# A nanobody against a bacterial SH3 domain

We began with a nanobody that lay across strands and loops of its target, a bacterial SH3 domain from Anaerostipes hadrus.

The starting nanobody: QVQLVETGGGLVQPGGSLRLSCTASGFTFSRESMTWYRQAPGKQRELVAVISNNGGSTNYTDSVRGRFTISRDNTKNMVYLQMNSLKPEDTAVYYCNVFPRDSWGQGTQVTVSS

The target: MKATVCNCEKLCVRANPSKDSNVLTIIDVDTVLECELGESTDWCSITKINGIPAIGYCMSRYLKTDESNNRKEVKHG

In silico complex, binder last:
Amino acid sequence: MKATVCNCEKLCVRANPSKDSNVLTIIDVDTVLECELGESTDWCSITKINGIPAIGYCMSRYLKTDESNNRKEVKHG
Amino acid sequence: QVQLVETGGGLVQPGGSLRLSCTASGFTFSRESMTWYRQAPGKQRELVAVISNNGGSTNYTDSVRGRFTISRDNTKNMVYLQMNSLKPEDTAVYYCNVFPRDSWGQGTQVTVSS
């Protein structure tokens, strides 16, 4: 699914779906991801970052998704 | 500016091994996660492996898991990819990079053929 980083200025991308795991990189608000929900709905497994194939996990609470990849229903500055 | 130089590619028979090296400069290497990607002719570039800044975490695409090992030496600013049990489908140009950067060097060619 496609998702966009929201509700934070920066979001950690982690090696495993845990707050204790190593941070692989930090991405900014409005970064577009492709990801999948794992066994826990608290973490998404990343497959792309800004269209670039990637591996990692981020907290799903900082992602927004919709059925349309062309428009977002909620926008915040 | 970021400079990454890949070496160690070559021609190898199926079942063989190669070790790729990547020399990094122009950034604080020990603060960045590093990746290996590969691109076969006519295919899109795919991620192969990632290693965290301190080397404490690694991950791999499924097709290489158990056969390839990413490692790093922060004292030498080097990233490595040990490739074992090589298969013809591993034939590609291999690139190292800072994760998740989208700017690429020349890479190093790996050819697995009998």

Every structure and outcome here came from a prediction, with nothing measured in an assay. Residues are numbered sequentially along each chain, not by an antibody scheme.

In CDR1, S33 hydrogen-bonded to the backbone of target L24. In CDR2, S52 and S57 hydrogen-bonded to target N22, while V50 and N59 leaned on target I55. The framework's Y37 and L47 covered the target loop from P53 to I55. From CDR3, F99, P100 and D102 spread over target L24, T25, I49, I52 and A54.

## The CDR3 edge and the CDR2 face

The first mutant carried D102N, in CDR3, where the aspartate rested against target I52. It scored about level with the start, which remained the running best. The asparagine kept the same contact, so the charge probably mattered little there.

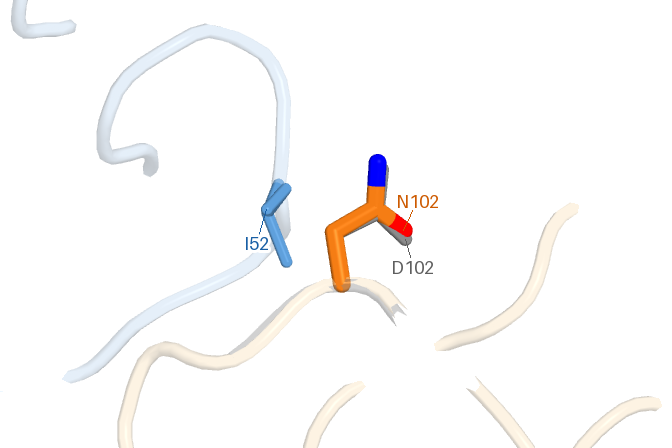
D102N beside target I52, with the old side chain in gray, the new one in orange and the target's residues in blue. In every panel, a dashed line is a polar contact in that particular model; the text goes by what most predictions agree on, which may be fewer bonds.

The next mutant combined V50L, G56N and N59S in CDR2 with F99W in CDR3. V50 had touched target L24 and I55, G56 had grazed N22, N59 had met I55, and F99 had covered L24, T25 and A54. This one came out far behind in the prediction. The model could not place it reliably, and the loss could not be assigned to any one change.

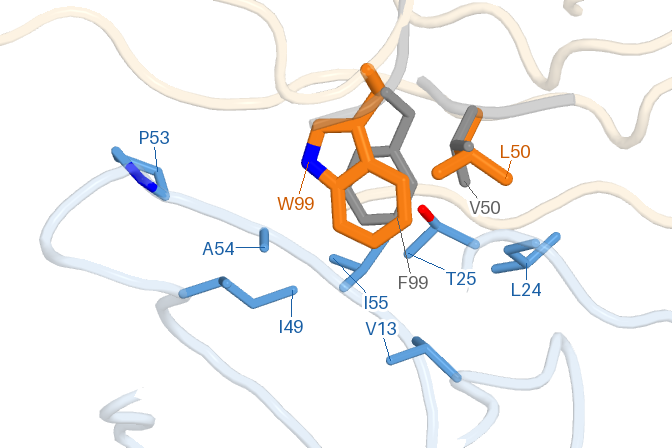
F99W and V50L among target residues including L24, T25, A54 and I55.

Then came N59M alone, replacing the CDR2 asparagine that lay against target I55. The mutant was a better predicted binder and became the running best. The methionine kept I55 and also reached target A15. A longer, flexible, nonpolar side chain probably suited these hydrophobic neighbours better than a short amide did.

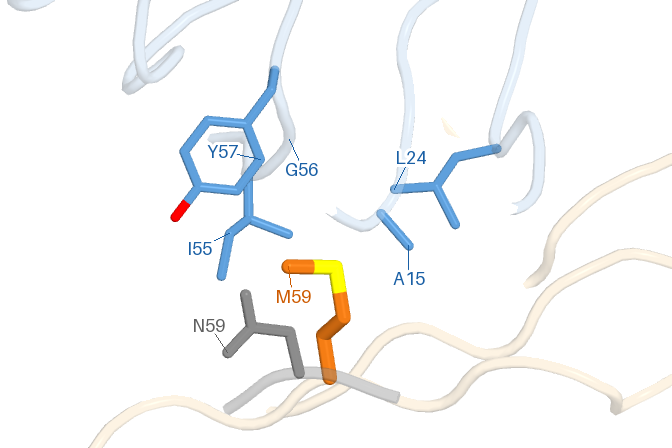
N59M with target A15, L24 and I55 around it.

On that background, a mutant took S33G, V50I, S57P and F99L. The serines had hydrogen-bonded to target L24 and N22, V50 had touched I55, and F99 had lain across L24, T25, I49 and A54. It scored far below the running best. No dependable pose emerged; losing the serine hydroxyls or the aromatic ring could each have contributed.

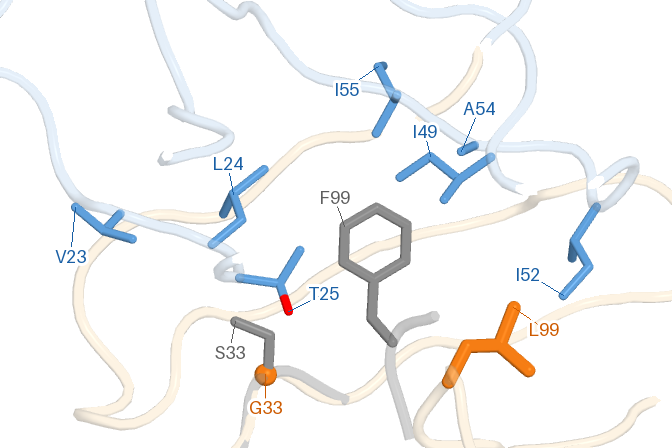
F99L and S33G, with the mutant laid onto the earlier design's pose, near target L24, T25, I49 and A54.

## CDR3 and the surface around target T25 and I49

F99W was now tried by itself, enlarging the ring that sat on target L24, T25, I49 and A54. By the model, this mutant was far less likely to bind. It had no trustworthy placement to inspect, but a reasonable guess is that tryptophan was too bulky for the space phenylalanine had filled.

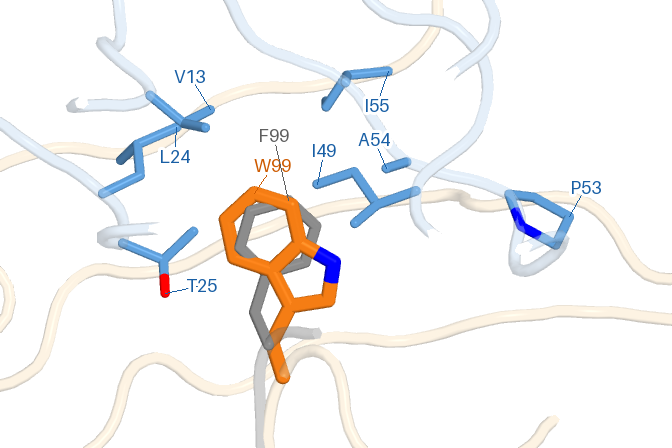
F99W amid target V13, L24, T25, I49 and A54.

F99L put a branched aliphatic side chain in place of that same ring, on the same target patch. It came out far behind the running best in the prediction. The leucine made a backbone hydrogen bond to target T25, but its packing was reduced to A54. It seemed too small to span the patch, and being hydrophobic was apparently not enough.

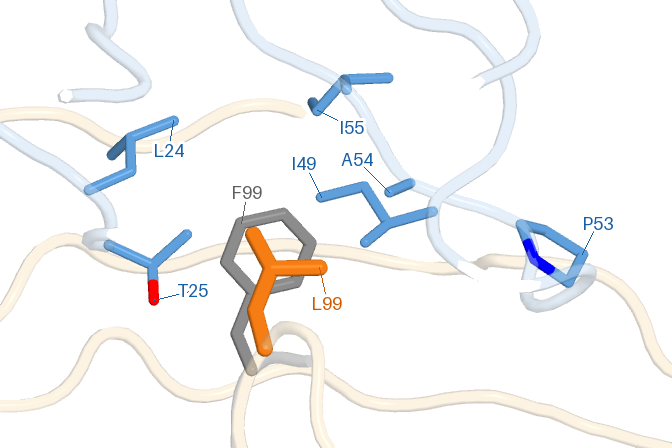
F99L facing target L24, T25, I49 and A54.

Another mutant paired F99I with S33N, changing both that ring and the CDR1 serine bonded to the backbone of target L24. It was a far poorer predicted binder. The model found no convincing way to seat it. Isoleucine may have shared leucine's lack of reach, though the pairing left its part uncertain.

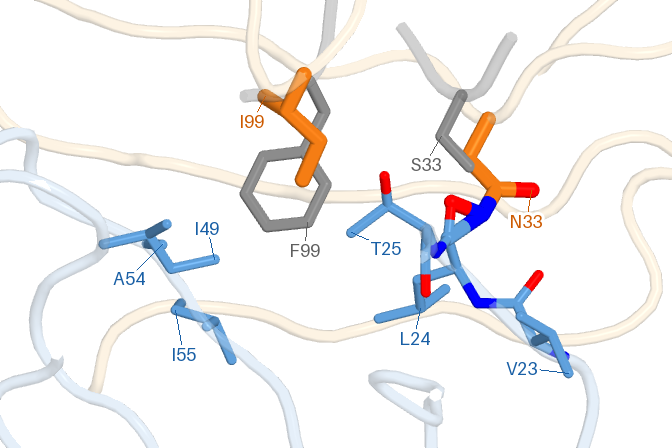
F99I and S33N near target V23, L24, T25 and A54.

One step along CDR3, P100F replaced a proline that touched target T25 and I49. The mutant scored far below the running best. The phenylalanine touched those same residues, so the contacts did not explain the drop. Perhaps the loop had trouble accommodating a large ring here.

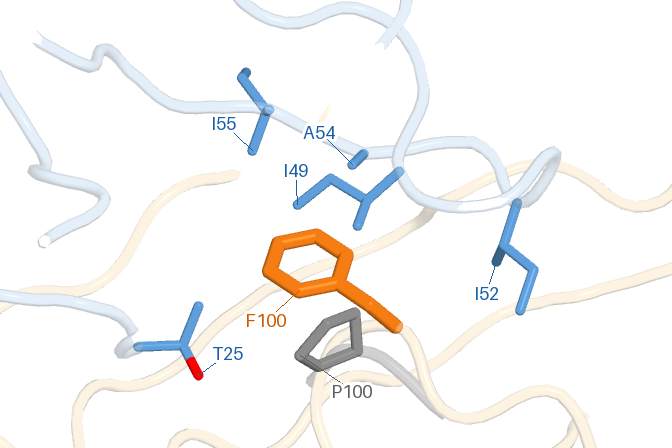
P100F alongside target T25, I49 and I52.

## CDR1, CDR2 and the target stretch from N22 to L24

Over in CDR1, S33Y exchanged the small serine on target L24 for a large aromatic residue. The prediction put this mutant behind. The nanobody adopted a different pose, with the tyrosine hydrogen-bonding to target K10 and D28 and resting against D28. The ring probably did not fit the original site, and new bonds elsewhere did not amount to a better design.

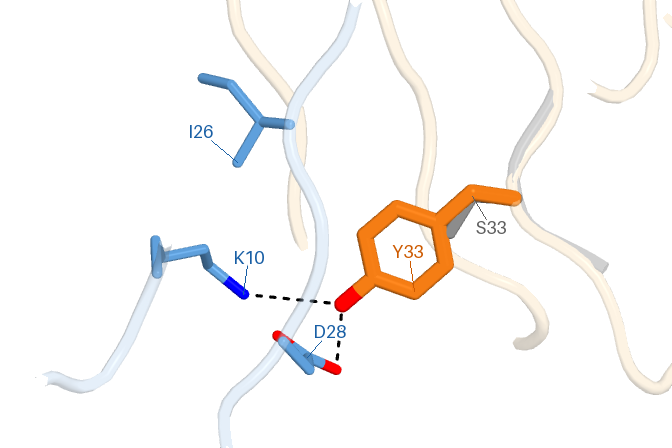
S33Y, with the old binder laid onto the new pose, beside target K10, I26 and D28.

In CDR2, N54D came together with M59N. N54 had no lasting contact with the target, whereas M59 bridged target A15 and I55. The mutant was less likely to bind, by the model. D54 only brushed target N22, and N59 kept I55 but lost A15, although the binder's V50 picked up target L24. Since M59N undid the earlier gain, it was the likelier cause.

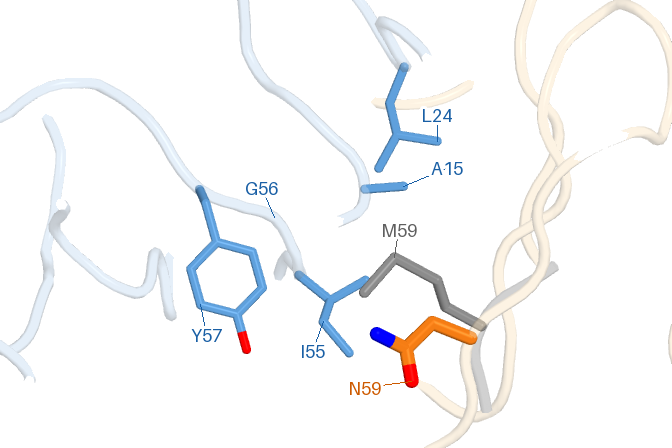
M59N next to target A15, L24 and I55.

S33N was then made alone, at the serine that packed against target L24 and bonded to its backbone. This mutant came out far behind in the prediction, and it had no reliable pose. A short hydroxyl can reach a backbone at close quarters, where the larger amide may have lacked the room or the geometry.

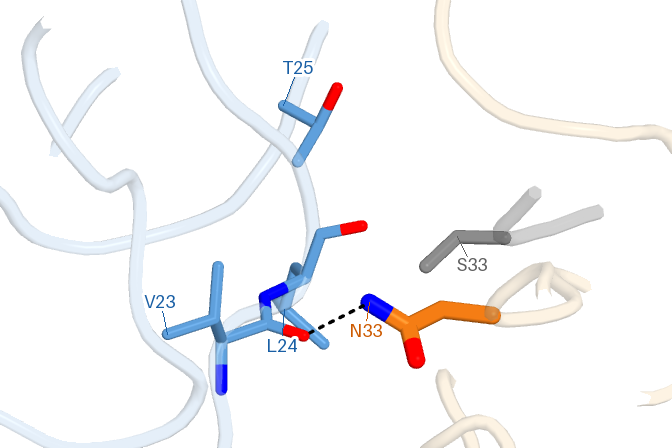
S33N opposite target V23, L24 and T25.

S52T and S57T each added a methyl group to a CDR2 serine. In the running best, S52 only skimmed target N22 and L24, while S57 hydrogen-bonded to N22. The mutant was a poorer predicted binder. Yet T57 kept the bond, T52 skimmed target V23 and L24, and M59 gained a contact with L24, so the contacts offered no clear reason.

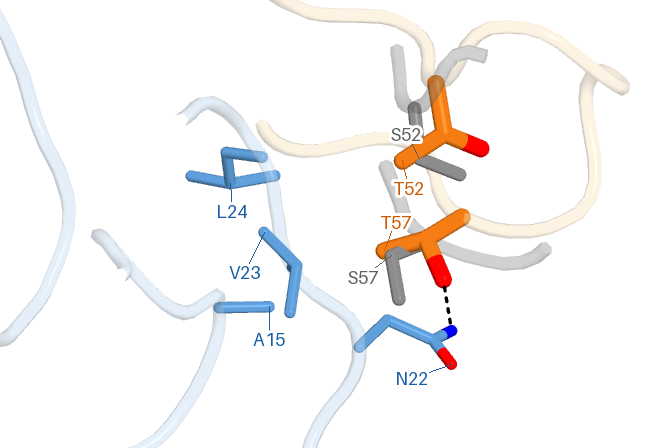
S57T and S52T near target A15, N22, V23 and L24.

A broader mutant carried S33Y, V50Q, G56M and S57H. The old residues had met the target at L24 for S33, I55 for V50, and N22 for S57 and, faintly, G56. It scored far below the running best, which still carried only N59M. The model could not settle it on the target. Every change added bulk, so crowding was a plausible cause.

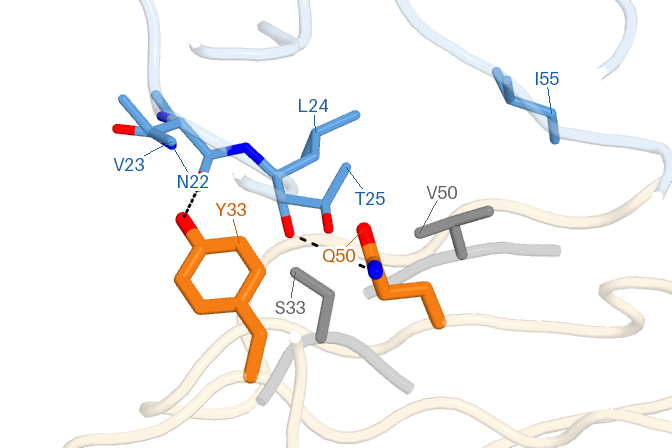
S33Y and V50Q with target N22, L24, T25 and I55.

## CDR3 and CDR2 on the target's loops

Back in CDR3, F99Y was combined with P100V. F99 had covered target L24, T25, I49 and A54, and P100 had touched T25 and I49. The mutant came out ahead in the prediction, and both changes joined N59M in the running best.

The tyrosine lay on target V13, L24, T25 and A54 and hydrogen-bonded to the backbone of I55. The valine took up target I49 and I52, while the binder's V50 lost its contact with I55. Tyrosine probably preserved the fit of the ring while offering a hydroxyl to the backbone, and valine suited the isoleucines beside it. Neither change was tried alone, so the credit belonged to the pair.

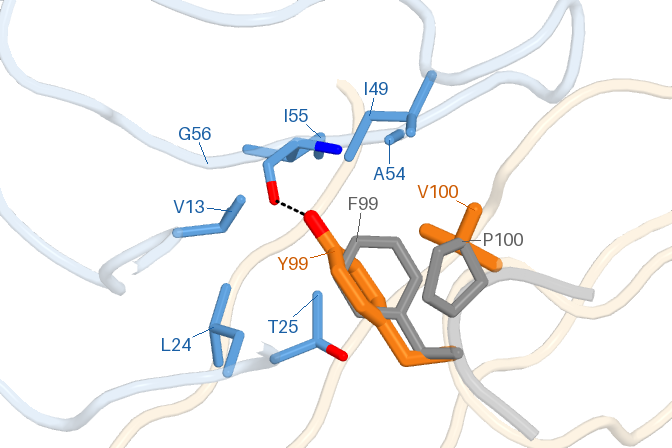
F99Y and P100V among target V13, L24, T25, I49, A54 and I55.

The following mutant had S52D and G56P in CDR2, with Y99R and R101K in CDR3. S52 and G56 had lightly touched target N22, S52 also L24, and R101 had grazed I52; Y99 held the contacts just described. By the model, it was far less likely to bind. No credible pose was found. Putting a charged arginine on a largely nonpolar patch was one suspect, though it was not isolated.

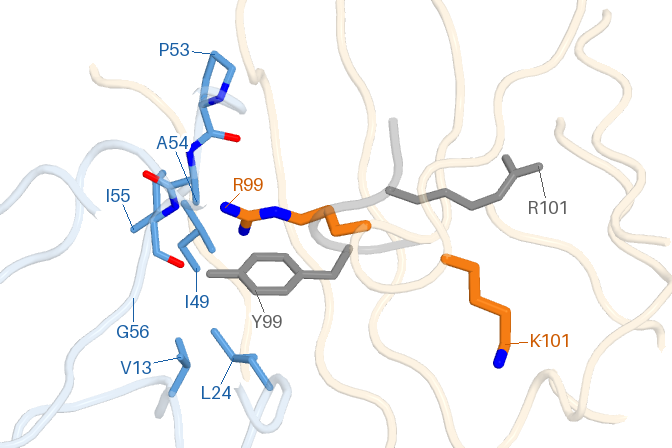
Y99R and R101K, with the mutant laid onto the earlier design's pose, near target V13, L24, I49 and I55.

Next, S33T in CDR1 accompanied N54D, G56S and S57D in CDR2. S33 had bonded to the backbone of target L24, and S57 to target N22, which N54 and G56 only brushed. This mutant scored above the running best and replaced it, with all four changes carried forward.

T33 retained the serine's contacts, and D54 remained marginal. S56 now hydrogen-bonded to target N22, while D57 bonded to N16 and N22 and lay against A15. Asparagine amides are good partners for hydroxyls and carboxylates, so this richer polar network was a likely explanation, though no single change could be credited.

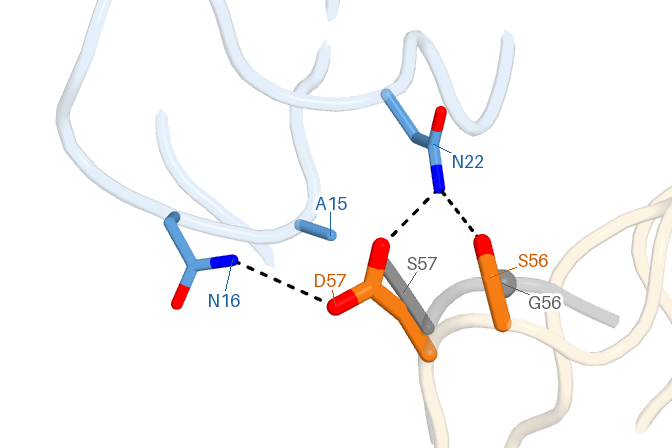
S57D and G56S facing target A15, N16 and N22.

D54L, D57I, Y99L and D102T were then made together. D54 had grazed target N22, D57 had engaged A15, N16 and N22, Y99 had covered the patch around L24, and D102 had touched I52. The result was a far poorer predicted binder.

L54 made no lasting contact, I57 touched target N22 without hydrogen bonding, L99 kept only T25 and A54, and T102 stayed on I52. Elsewhere, M59 lost target A15 and L24 and V100 lost I52, although V50 regained I55. Removing both the ring and the polar bonds probably loosened the whole interface.

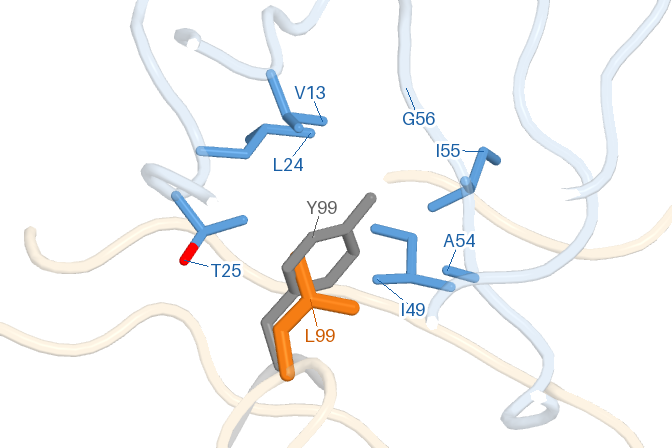
Y99L amid target V13, L24, T25, A54 and I55.

Another mutant brought together D54E, D57E, V100S and D102Y. D54 had sat at the fringe of target N22, D57 had bonded to N16 and N22, V100 had met I49 and I52, and D102 had met I52. It came out far behind in the prediction.

E54 had no stable partner, and E57 touched target A15 and N22 without the hydrogen bonds. S100 kept only target I49. Y102 stayed on I52 and bonded to the backbone of target N50, and Y99 gained I49, but these additions did not compensate. Glutamate may have been too long for the polar site, and serine too small and polar for the isoleucines.

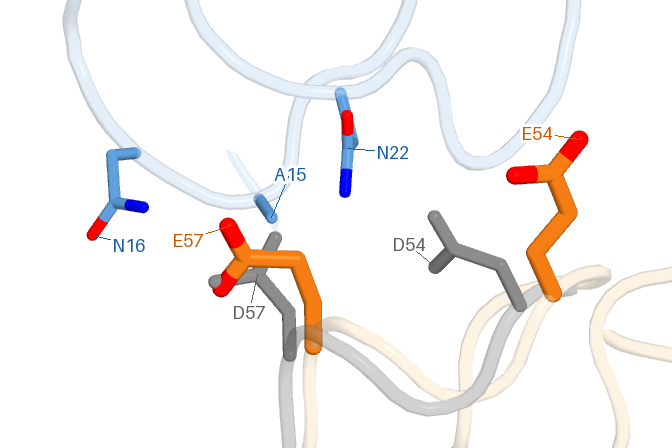
D57E and D54E near target A15, N16 and N22.

V100T with D102Y changed only CDR3, at the valine on target I49 and I52 and the aspartate on I52. The mutant scored below the running best. T100 kept target I49 but lost I52, which Y102 merely grazed. Threonine has roughly valine's shape with a hydroxyl replacing a methyl, which may have suited this nonpolar spot less well, though the tyrosine could also have been responsible.

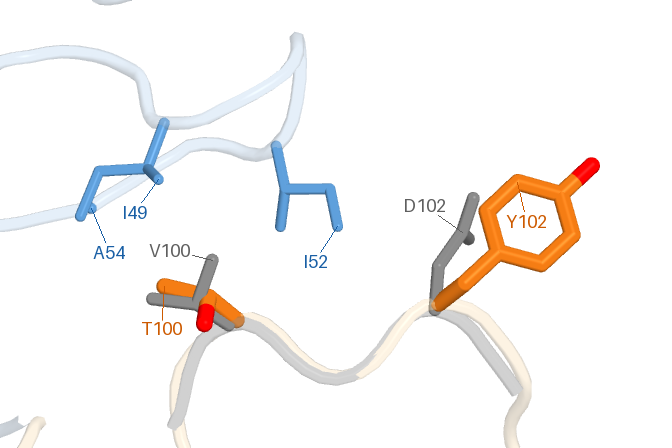
V100T and D102Y beside target I49, I52 and A54.

## The interface as a whole

The best design overall carried S33T, N54D, G56S, S57D, N59M, F99Y and P100V. It was a far better predicted binder than the start, although the model was only moderately confident of its interface.

Its sequence: QVQLVETGGGLVQPGGSLRLSCTASGFTFSRETMTWYRQAPGKQRELVAVISNDGSDTMYTDSVRGRFTISRDNTKNMVYLQMNSLKPEDTAVYYCNVYVRDSWGQGTQVTVSS

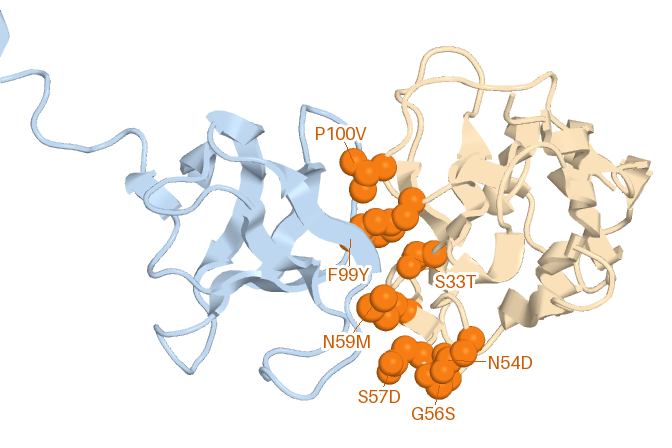
The whole final complex, with the target in pale blue, the binder in pale orange and the side chains that differ from the start as orange spheres.

What the predictions favored was a closely fitted hydrophobic centre with hydrogen bonds around it. At binder position 99, that meant a six-membered aromatic ring over target L24, T25 and A54, with tyrosine also reaching the backbone of I55. Beside it, they favored a compact nonpolar residue at 100 for target I49 and I52, and methionine at 59 to span target A15, L24 and I55. The framework's Y37 and L47 supported the target loop from I52 to I55, but were never varied.

On the polar side, the predictions favored serine or threonine at binder position 33, against the backbone of target L24. The best design also had short polar side chains at 56 and 57, with serine bonding to target N22 and aspartate to both N16 and N22. The charge at binder position 102 appeared dispensable.

The clearest things to avoid, by the model, were tryptophan or leucine at 99, asparagine or tyrosine at 33, and phenylalanine at 100. Less certainly, because they came with other changes, the predictions also disfavored polar residues at 100 and longer or nonpolar ones at 57.